Mutational analysis of a nanobody designed against Veg

The target was the bacterial protein Veg. The site spanned a helical surface, the neighboring strands and the C-terminal tail, and combined hydrophobic side chains with charged ones. All structures and outcomes here were computed, so they forecast binding and do not measure it.

Target sequence: MPNRLADIKNKLDSCIGASLTITSHIGRKKVNRCHGVLKETFPAIFIVELDDDGKNSVERVSYSYTDVLTNNIKLDFASEI

Starting nanobody: QVQLQESGGGLVQAGGSLRLSCAASGNISNALSVGWYRQAPGKEREFVASIDFRGITEYADSVKGRFTISRDNAKNTVYLQMNSLKPEDTAVYYCAVEGLIIGGGIVSHYYWGQGTQVTVSS

Backbone model:
Amino acid sequence: MPNRLADIKNKLDSCIGASLTITSHIGRKKVNRCHGVLKETFPAIFIVELDDDGKNSVERVSYSYTDVLTNNIKLDFASEI
Amino acid sequence: QVQLQESGGGLVQAGGSLRLSCAASGNISNALSVGWYRQAPGKEREFVASIDFRGITEYADSVKGRFTISRDNAKNTVYLQMNSLKPEDTAVYYCAVEGLIIGGGIVSHYYWGQGTQVTVSS
């Protein structure tokens, strides 16, 4: 099965520094979209630095590869070009 | 949706030069990679050159040393400088952007431009 956690991590390792859109499911019917840059990958999680909305602040968010595998979050590189 | 428009093709004598341009509707610097492919009549589409989000370039062996890919993020445009053209370079040239979606699975696909004709006469 090509969708194992290791496959996801390995693909994301090759994308460090790339811009992406993250779609997350919050609660039963709530969907959140945010934009950022993939900054770091660790064994169980990865870090995205979110785009600034014009303020002098840096927001970093961690996500798990499990949430990607289970489709709780979706990562999209290039659909926002 | 990504929309791509190629330009700069035409008729040129062997040994001549052309510069192709690929203008994108969105922010080209967000693409994982942007590249050029070509298709001659009766042949399959083949890779020519690419530049990724880090600026790393790759070239087909048949064009190394003659073609140069570059990106101008301020103009949201990717270029292919083609020097020392040969009749064998005659083809429709396509710009392409790599898209990648990860969620439950890993799905990659390419977004293609309309193509621009390059004809090299001997």
């Amino acid at each position: 099965m090509p969708n194992r956690l290791a496959d996801i991590k390995n693909k994301l390792d090759s994308c460090i520094g790339a811009s992406l859109t993250i779609t997350s499911h919050i609660g039963r019917k709530k969907v959140n979209r945010c934009h950022g840059v993939l900054k770091e990958t660790f064994p169980a999680i990865f870090i995205v630095e979110l785009d600034d909305d014009g303020k002098n602040s840096v927001e970093r968010v961690s996500y798990s590869y499990t949430d990607v595998l289970t489709n709780n979050i979706k990562l999209d590189f290039a659909s926002e070009i | 949706q990504v929309q791509l428009q190629e330009s700069g093709g035409g008729l040129v004598q062997a040994g001549g030069s052309l510069r192709l341009s690929c203008a994108a509707s969105g922010n080209i610097s967000n693409a994982l990679s942007v590249g050029w492919y070509r298709q001659a009549p009766g042949k399959e589409r083949e890779f020519v050159a690419s530049i990724d989000f880090r600026g790393i370039t790759e070239y087909a062996d048949s064009v190394k040393g003659r073609f140069t890919i570059s990106r101008d993020n301020a103009k949201n445009t990717v270029y292919l400088q083609m020097n020392s053209l040969k009749p064998e370079d005659t083809a429709v040239y396509y710009c392409a952007v790599e898209g990648l979606i990860i969620g439950g699975g890993i799905v990659s696909h390419y977004y293609w431009g309309q193509g621009t004709q390059v004809t090299v006469s001997s």

Residues were numbered sequentially along each chain, without an antibody numbering scheme. In the starting model, nanobody CDR3 residues L100 and I102 formed backbone hydrogen bonds with Veg F77 and L75, while CDR1 and CDR2 reached the surface around Veg C15 to S19 and the tail. Each step mutated the nanobody and was compared with the reference, the best design up to that point.

The first step was N27S/I28N/G99L. N27 and I28 in CDR1 had grazed Veg I81, and G99 in CDR3 had grazed Veg A78. Predicted affinity fell sharply. L99 packed on A78, but the CDR1 pair now brushed S79 and framework V2 lost Veg I81, suggesting that the tail had been displaced.

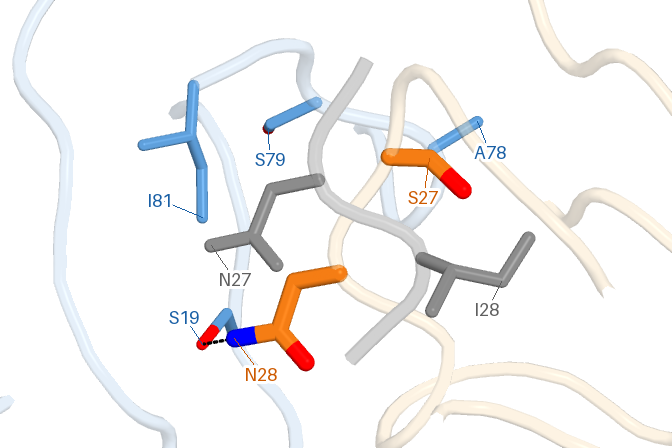
N27S/I28N near Veg S19, A78, S79 and I81, with old side chains in gray, new ones in orange and target residues in blue. The close-ups each come from a single predicted structure, whose polar contacts are dashed; some don't hold up in repeat predictions, and the text doesn't count them.

Step 2, I101P/I102Y, replaced the isoleucines that packed on Veg K74 (I101) and on Veg I8, L12, V68 and L75 (I102). Computed binding went far down, and no reliable pose emerged. Proline may have distorted the paired backbone, or tyrosine may have been too large for the hydrophobic patch.

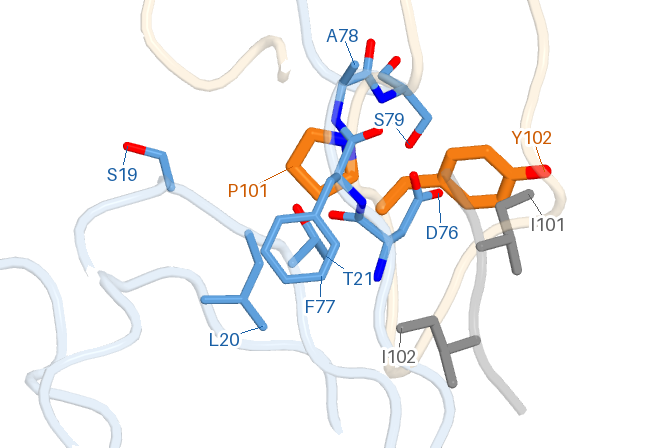
I101P/I102Y superposed on the reference pose, near Veg T21, D76 and F77.

In I28V/I106N, the original I28 lay lightly against Veg I81, and I106 in CDR3 packed on Veg D7 and K11. Predicted affinity was much lower. The model found no dependable placement, possibly because asparagine covered the aliphatic part of K11 poorly.

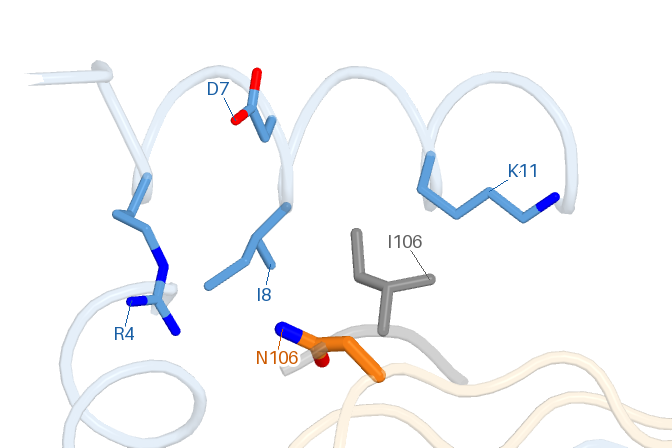
I106N near Veg R4, D7, I8 and K11.

Step 4 introduced N30K/G104A. N30 in CDR1 had hydrogen-bonded to Veg S19, and G104 in CDR3 to the backbone of Veg V68. Predicted binding was improved, and this variant became the reference. K30 packed on S19 and formed salt bridges with Veg D51 and E80, while the A104 backbone hydrogen-bonded to Veg R4 and N71. Nanobody I102 also exchanged V68 for K11. Charge pairing was a plausible cause, although the mutations were not tested separately.

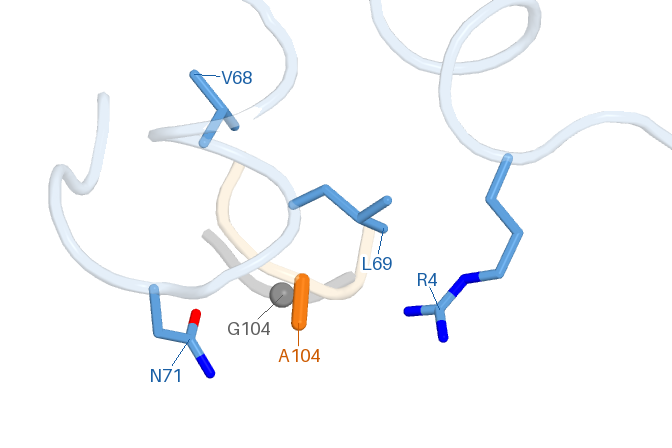
G104A near Veg R4, V68, L69 and N71.

Next came D52N/I101T/H109Y. I101 had packed on Veg K74, whereas D52 in CDR2 and H109 in CDR3 had no stable contacts. Predicted binding was essentially unchanged, and the reference was retained. T101 kept K74, both T101 and Y109 hydrogen-bonded to Veg D76, and Y109 packed on A78. The new bonds may only have repaid the cost of displacing water.

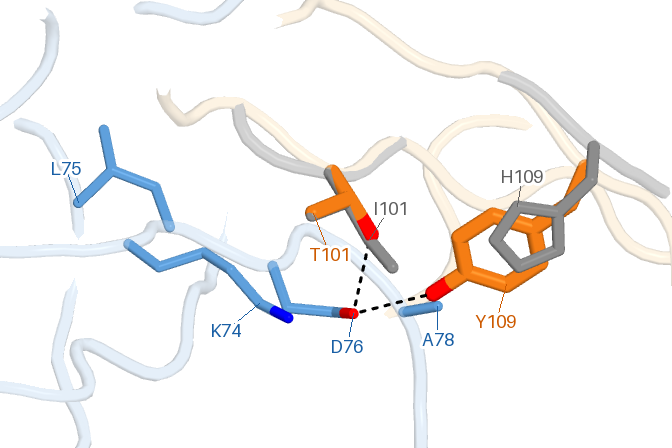
I101T/H109Y near Veg K74, L75, D76 and A78.

L32T/L100W/I102T altered L32 in CDR1 and L100, both packed on Veg F77, along with I102, which touched Veg I8, K11, L12, L75 and F77. The combination was predicted to weaken binding severely and gave no credible complex. The threonines probably left hydrophobic surface uncovered, and tryptophan may have crowded F77.

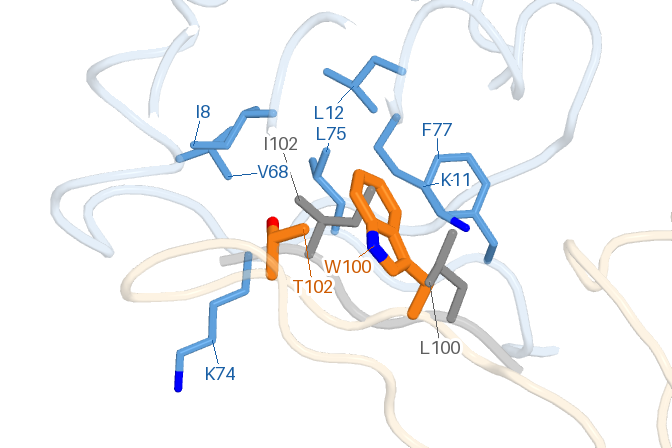
L100W/I102T near Veg I8, K11, L12, L75 and F77.

Step 7 was L32F/R54I, at the leucine on Veg F77 and a CDR2 arginine that skimmed Veg S14. Computed binding went down. F32 packed on C15 instead, I54 made no lasting contact, and nanobody A31 and F53 lost Veg I81 and G17, respectively. The larger ring may have shifted the loops, outweighing new packing by V97 and I101.

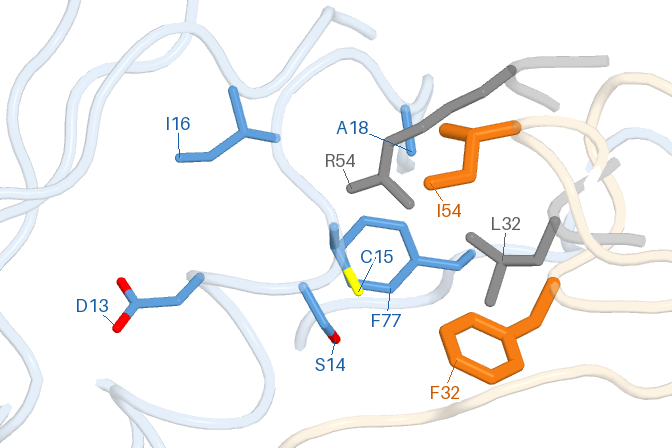
L32F/R54I near Veg S14, C15, I16 and F77.

For G26F/A104W, G26 in CDR1 had just reached Veg E80 and I81, and the A104 backbone had bonded to Veg R4 and N71. Predicted affinity fell steeply. F26 packed on I81, which nanobody A31 lost, and W104 packed on N71 without the earlier hydrogen bonds. Bulky rings appeared to displace existing interactions.

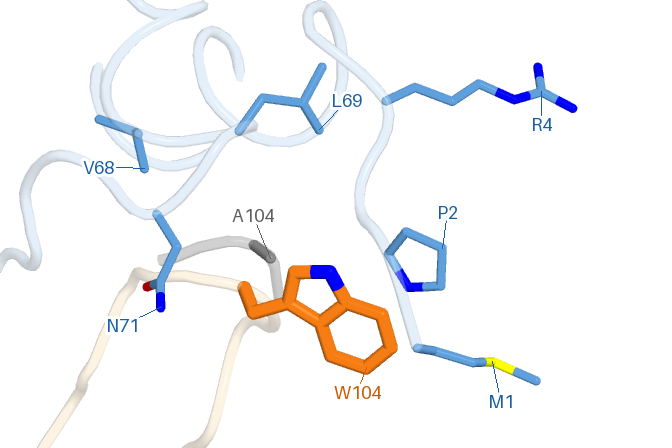
A104W near Veg R4, V68, L69 and N71.

G99L/I102F enlarged the glycine beside Veg A78 and the isoleucine in the hydrophobic patch. Predicted binding was greatly reduced, with no trustworthy pose. Both mutations were nonpolar, so shape was the likelier problem.

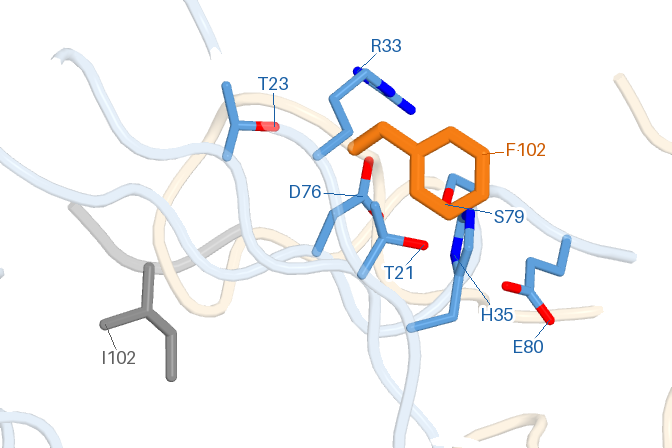
I102F superposed on the reference pose, near Veg T21, T23 and D76.

Step 10, G26P/R54F/G103R, changed residues with only glancing contacts: G26 at the Veg tail, R54 at Veg S14, and G103 in CDR3 near Veg I8, V68, L69, N71 and I73. Computed binding dropped substantially, and the model could not settle on a pose. The glycines may have provided close approach or backbone geometry that their replacements could not.

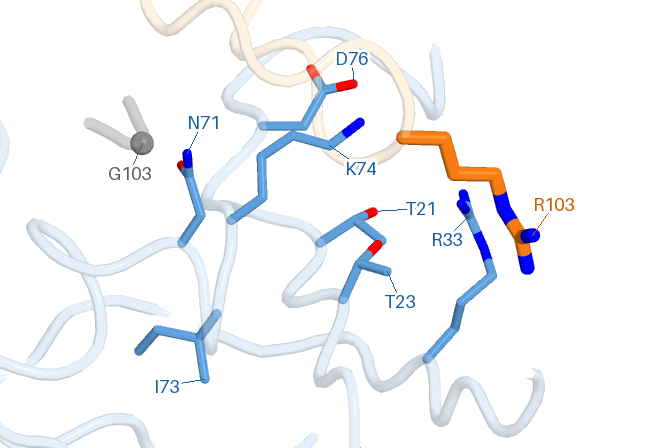
G103R superposed on the reference pose, near Veg N71, I73, K74 and D76.

In L32D/F53N/I106R, the original residues packed on Veg F77 (L32), C15 through A18 (F53) and K11 (I106). Predicted affinity was far lower, and the binding mode was unresolved. Polar groups presumably suited this packing poorly, and arginine may have been repelled by K11.

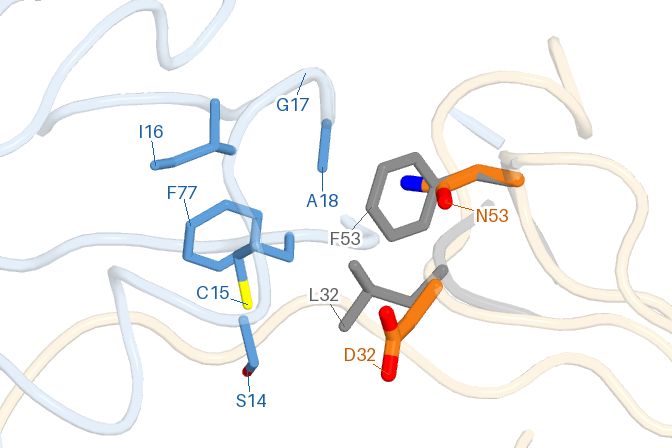
L32D/F53N superposed on the reference pose, near Veg C15, I16, G17, A18 and F77.

Step 12 combined E98I/G105D/H109Y, all in CDR3. E98 had brushed Veg F77 and A78, while G105 and H109 had no persistent contacts. Predicted affinity rose, making this the new reference. D105 formed a salt bridge with Veg R4, Y109 hydrogen-bonded to and packed on Veg D76, and nanobody I101 also packed on D76. I98 only grazed A78. Since H109Y had brought no net gain in step 5, the salt bridge or the removal of E98 from near the acidic tail may have been needed.

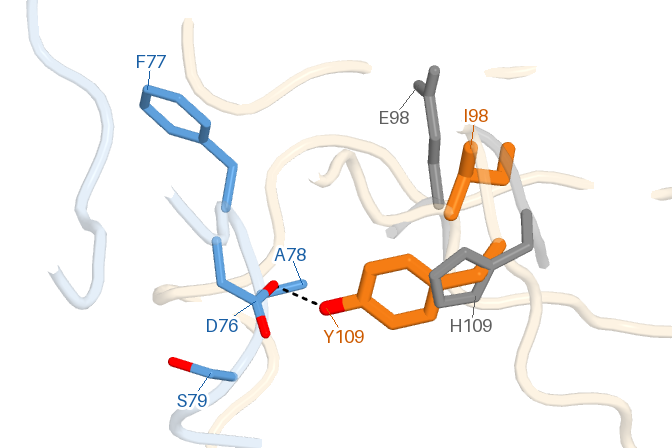
E98I/H109Y near Veg D76, F77, A78 and S79.

G99S/D105E then modified the glycine next to Veg F77 and A78 and the aspartate paired with Veg R4. The pair was predicted to weaken binding. S99 remained in light contact, but E105 lost the salt bridge and Y109 stopped packing on D76. Retaining the charge seemed insufficient when the side chain was longer, though S99 may have contributed.

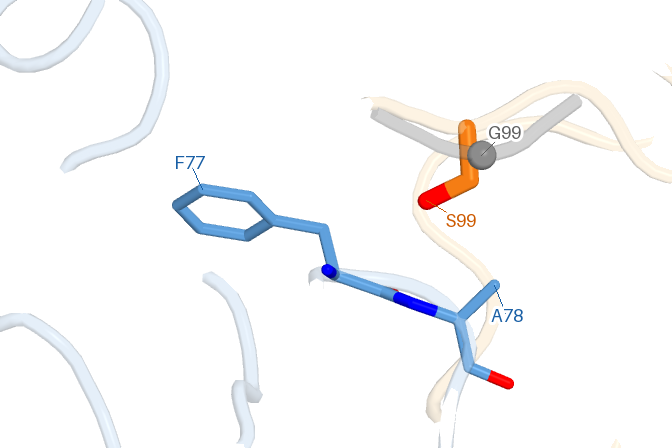
G99S near Veg F77 and A78.

In A31V/R54S/G103M, A31 had packed on Veg I81, R54 had skimmed Veg S14, and G103 had lain close to Veg N71, I73 and K74. Computed binding went down markedly. M103 packed on N71 and K74, but V31 and S54 had no stable partners, K30 lost its salt bridge with Veg E80, and I102 lost Veg I8. Added bulk probably unseated the loops.

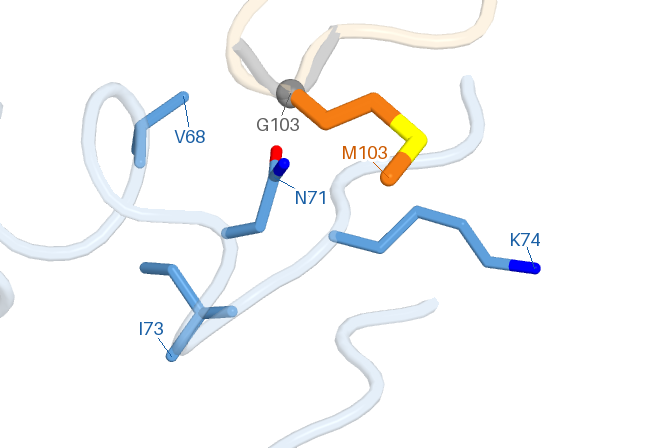
G103M near Veg V68, N71, I73 and K74.

Step 15, L32Q/D105E/Y109G, changed the side chains engaging Veg F77, R4 and D76, respectively. Predicted affinity was much lower, with no convincing pose. Nonpolar packing, the salt bridge and the tyrosine hydrogen bond may all have been lost together.

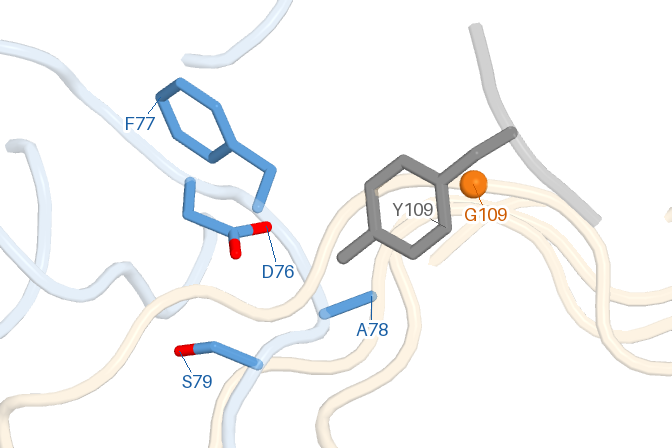
Y109G superposed on the reference pose, near Veg D76, F77, A78 and S79.

K30R/I102Q replaced the lysine paired with Veg D51 and E80 and the isoleucine in the hydrophobic patch. Predicted binding was strongly reduced, and the nanobody could not be placed reliably. Arginine preserved the charge, so the polar glutamine was the more likely cause.

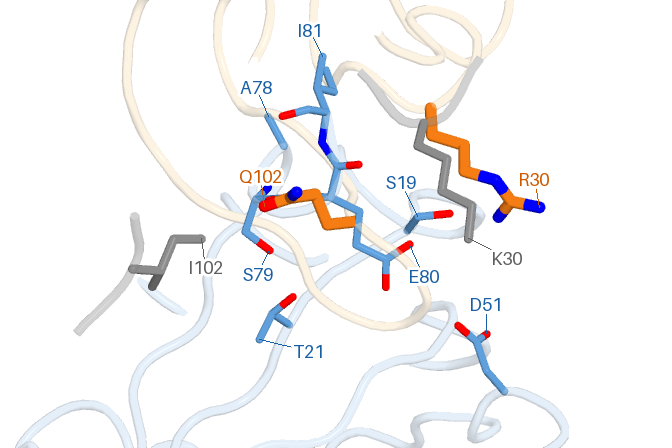
K30R/I102Q superposed on the reference pose, near Veg S19, D51, E80 and I81.

Step 17 was G103Y/Y109H, at the glycine near Veg N71 and the tyrosine bonded to Veg D76. Predicted affinity fell. Y103 hydrogen-bonded to Veg H25 and the N71 backbone and packed on N71, I73 and K74. However, H109 made no stable contact, and I102 gained Veg V68 but lost K11 and F77. Either the shifted anchor or the lost tyrosine could have outweighed the additions.

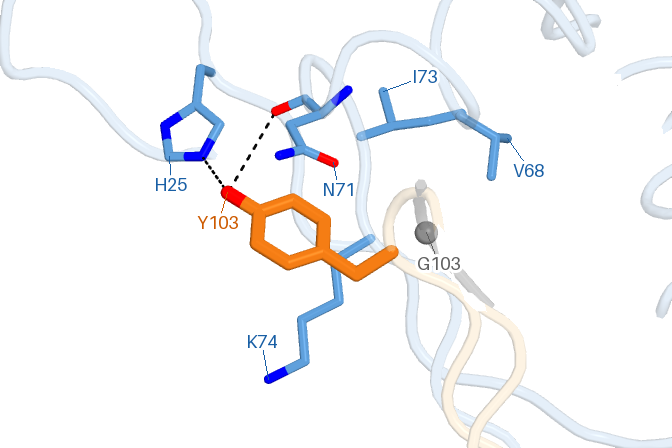
G103Y near Veg H25, V68, N71, I73 and K74.

In E58D/I101T/A104G, E58 in CDR2 had no lasting contact, I101 packed on Veg K74 and D76, and the A104 backbone bonded to Veg R4, V68 and N71. Computed binding stayed about level, and the reference was kept. T101 still packed on D76, and G104 retained its bonds to R4 and V68. The alanine thus seemed dispensable, pointing to K30 as the likelier source of the gain in step 4.

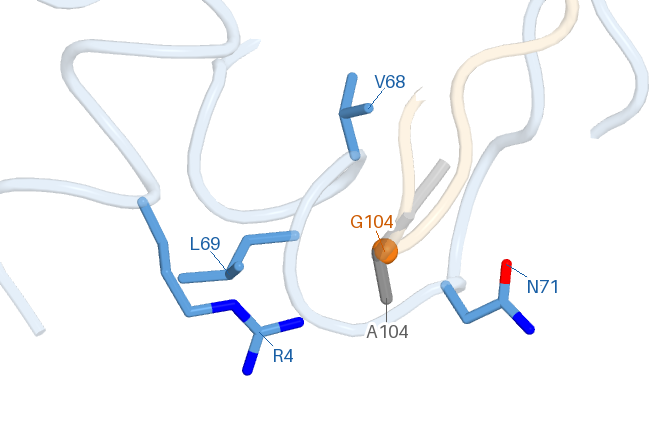
A104G near Veg R4, V68, L69 and N71.

The best design overall came from step 12 and carried N30K/E98I/G104A/G105D/H109Y. Its predicted affinity was higher than that of the starting nanobody, and its interface was modelled with moderate confidence.

Final nanobody: QVQLQESGGGLVQAGGSLRLSCAASGNISKALSVGWYRQAPGKEREFVASIDFRGITEYADSVKGRFTISRDNAKNTVYLQMNSLKPEDTAVYYCAVIGLIIGADIVSYYYWGQGTQVTVSS

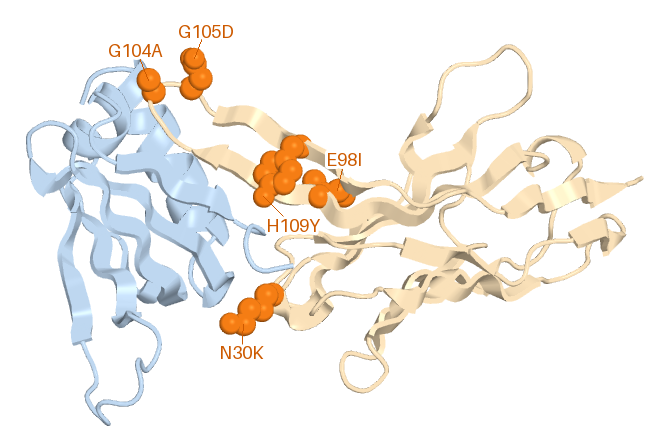
The final complex, with Veg in pale blue, the nanobody in pale orange and side chains that differ from the start as orange spheres.

The predictions favored a CDR3 paired with the backbone of Veg L75 and F77, with nanobody L100 and I102 covering the adjacent hydrophobic surface. Every variant that replaced I102 fared much worse, although always with other mutations present. Nonpolar nanobody residues L32, F53 and I106 extended the packing to Veg F77, C15 through A18, and K11. Around this core, the models favored lysine at nanobody position 30 for Veg D51 and E80, aspartate at 105 for Veg R4 and, less certainly, tyrosine at 109 for Veg D76. Position 101 tolerated isoleucine or threonine, and 104 alanine or glycine. The predictions argued against polar or aromatic replacements at 32 and 102, a bulky residue at 104, and larger residues in place of G26, G99 and G103, even when these added contacts.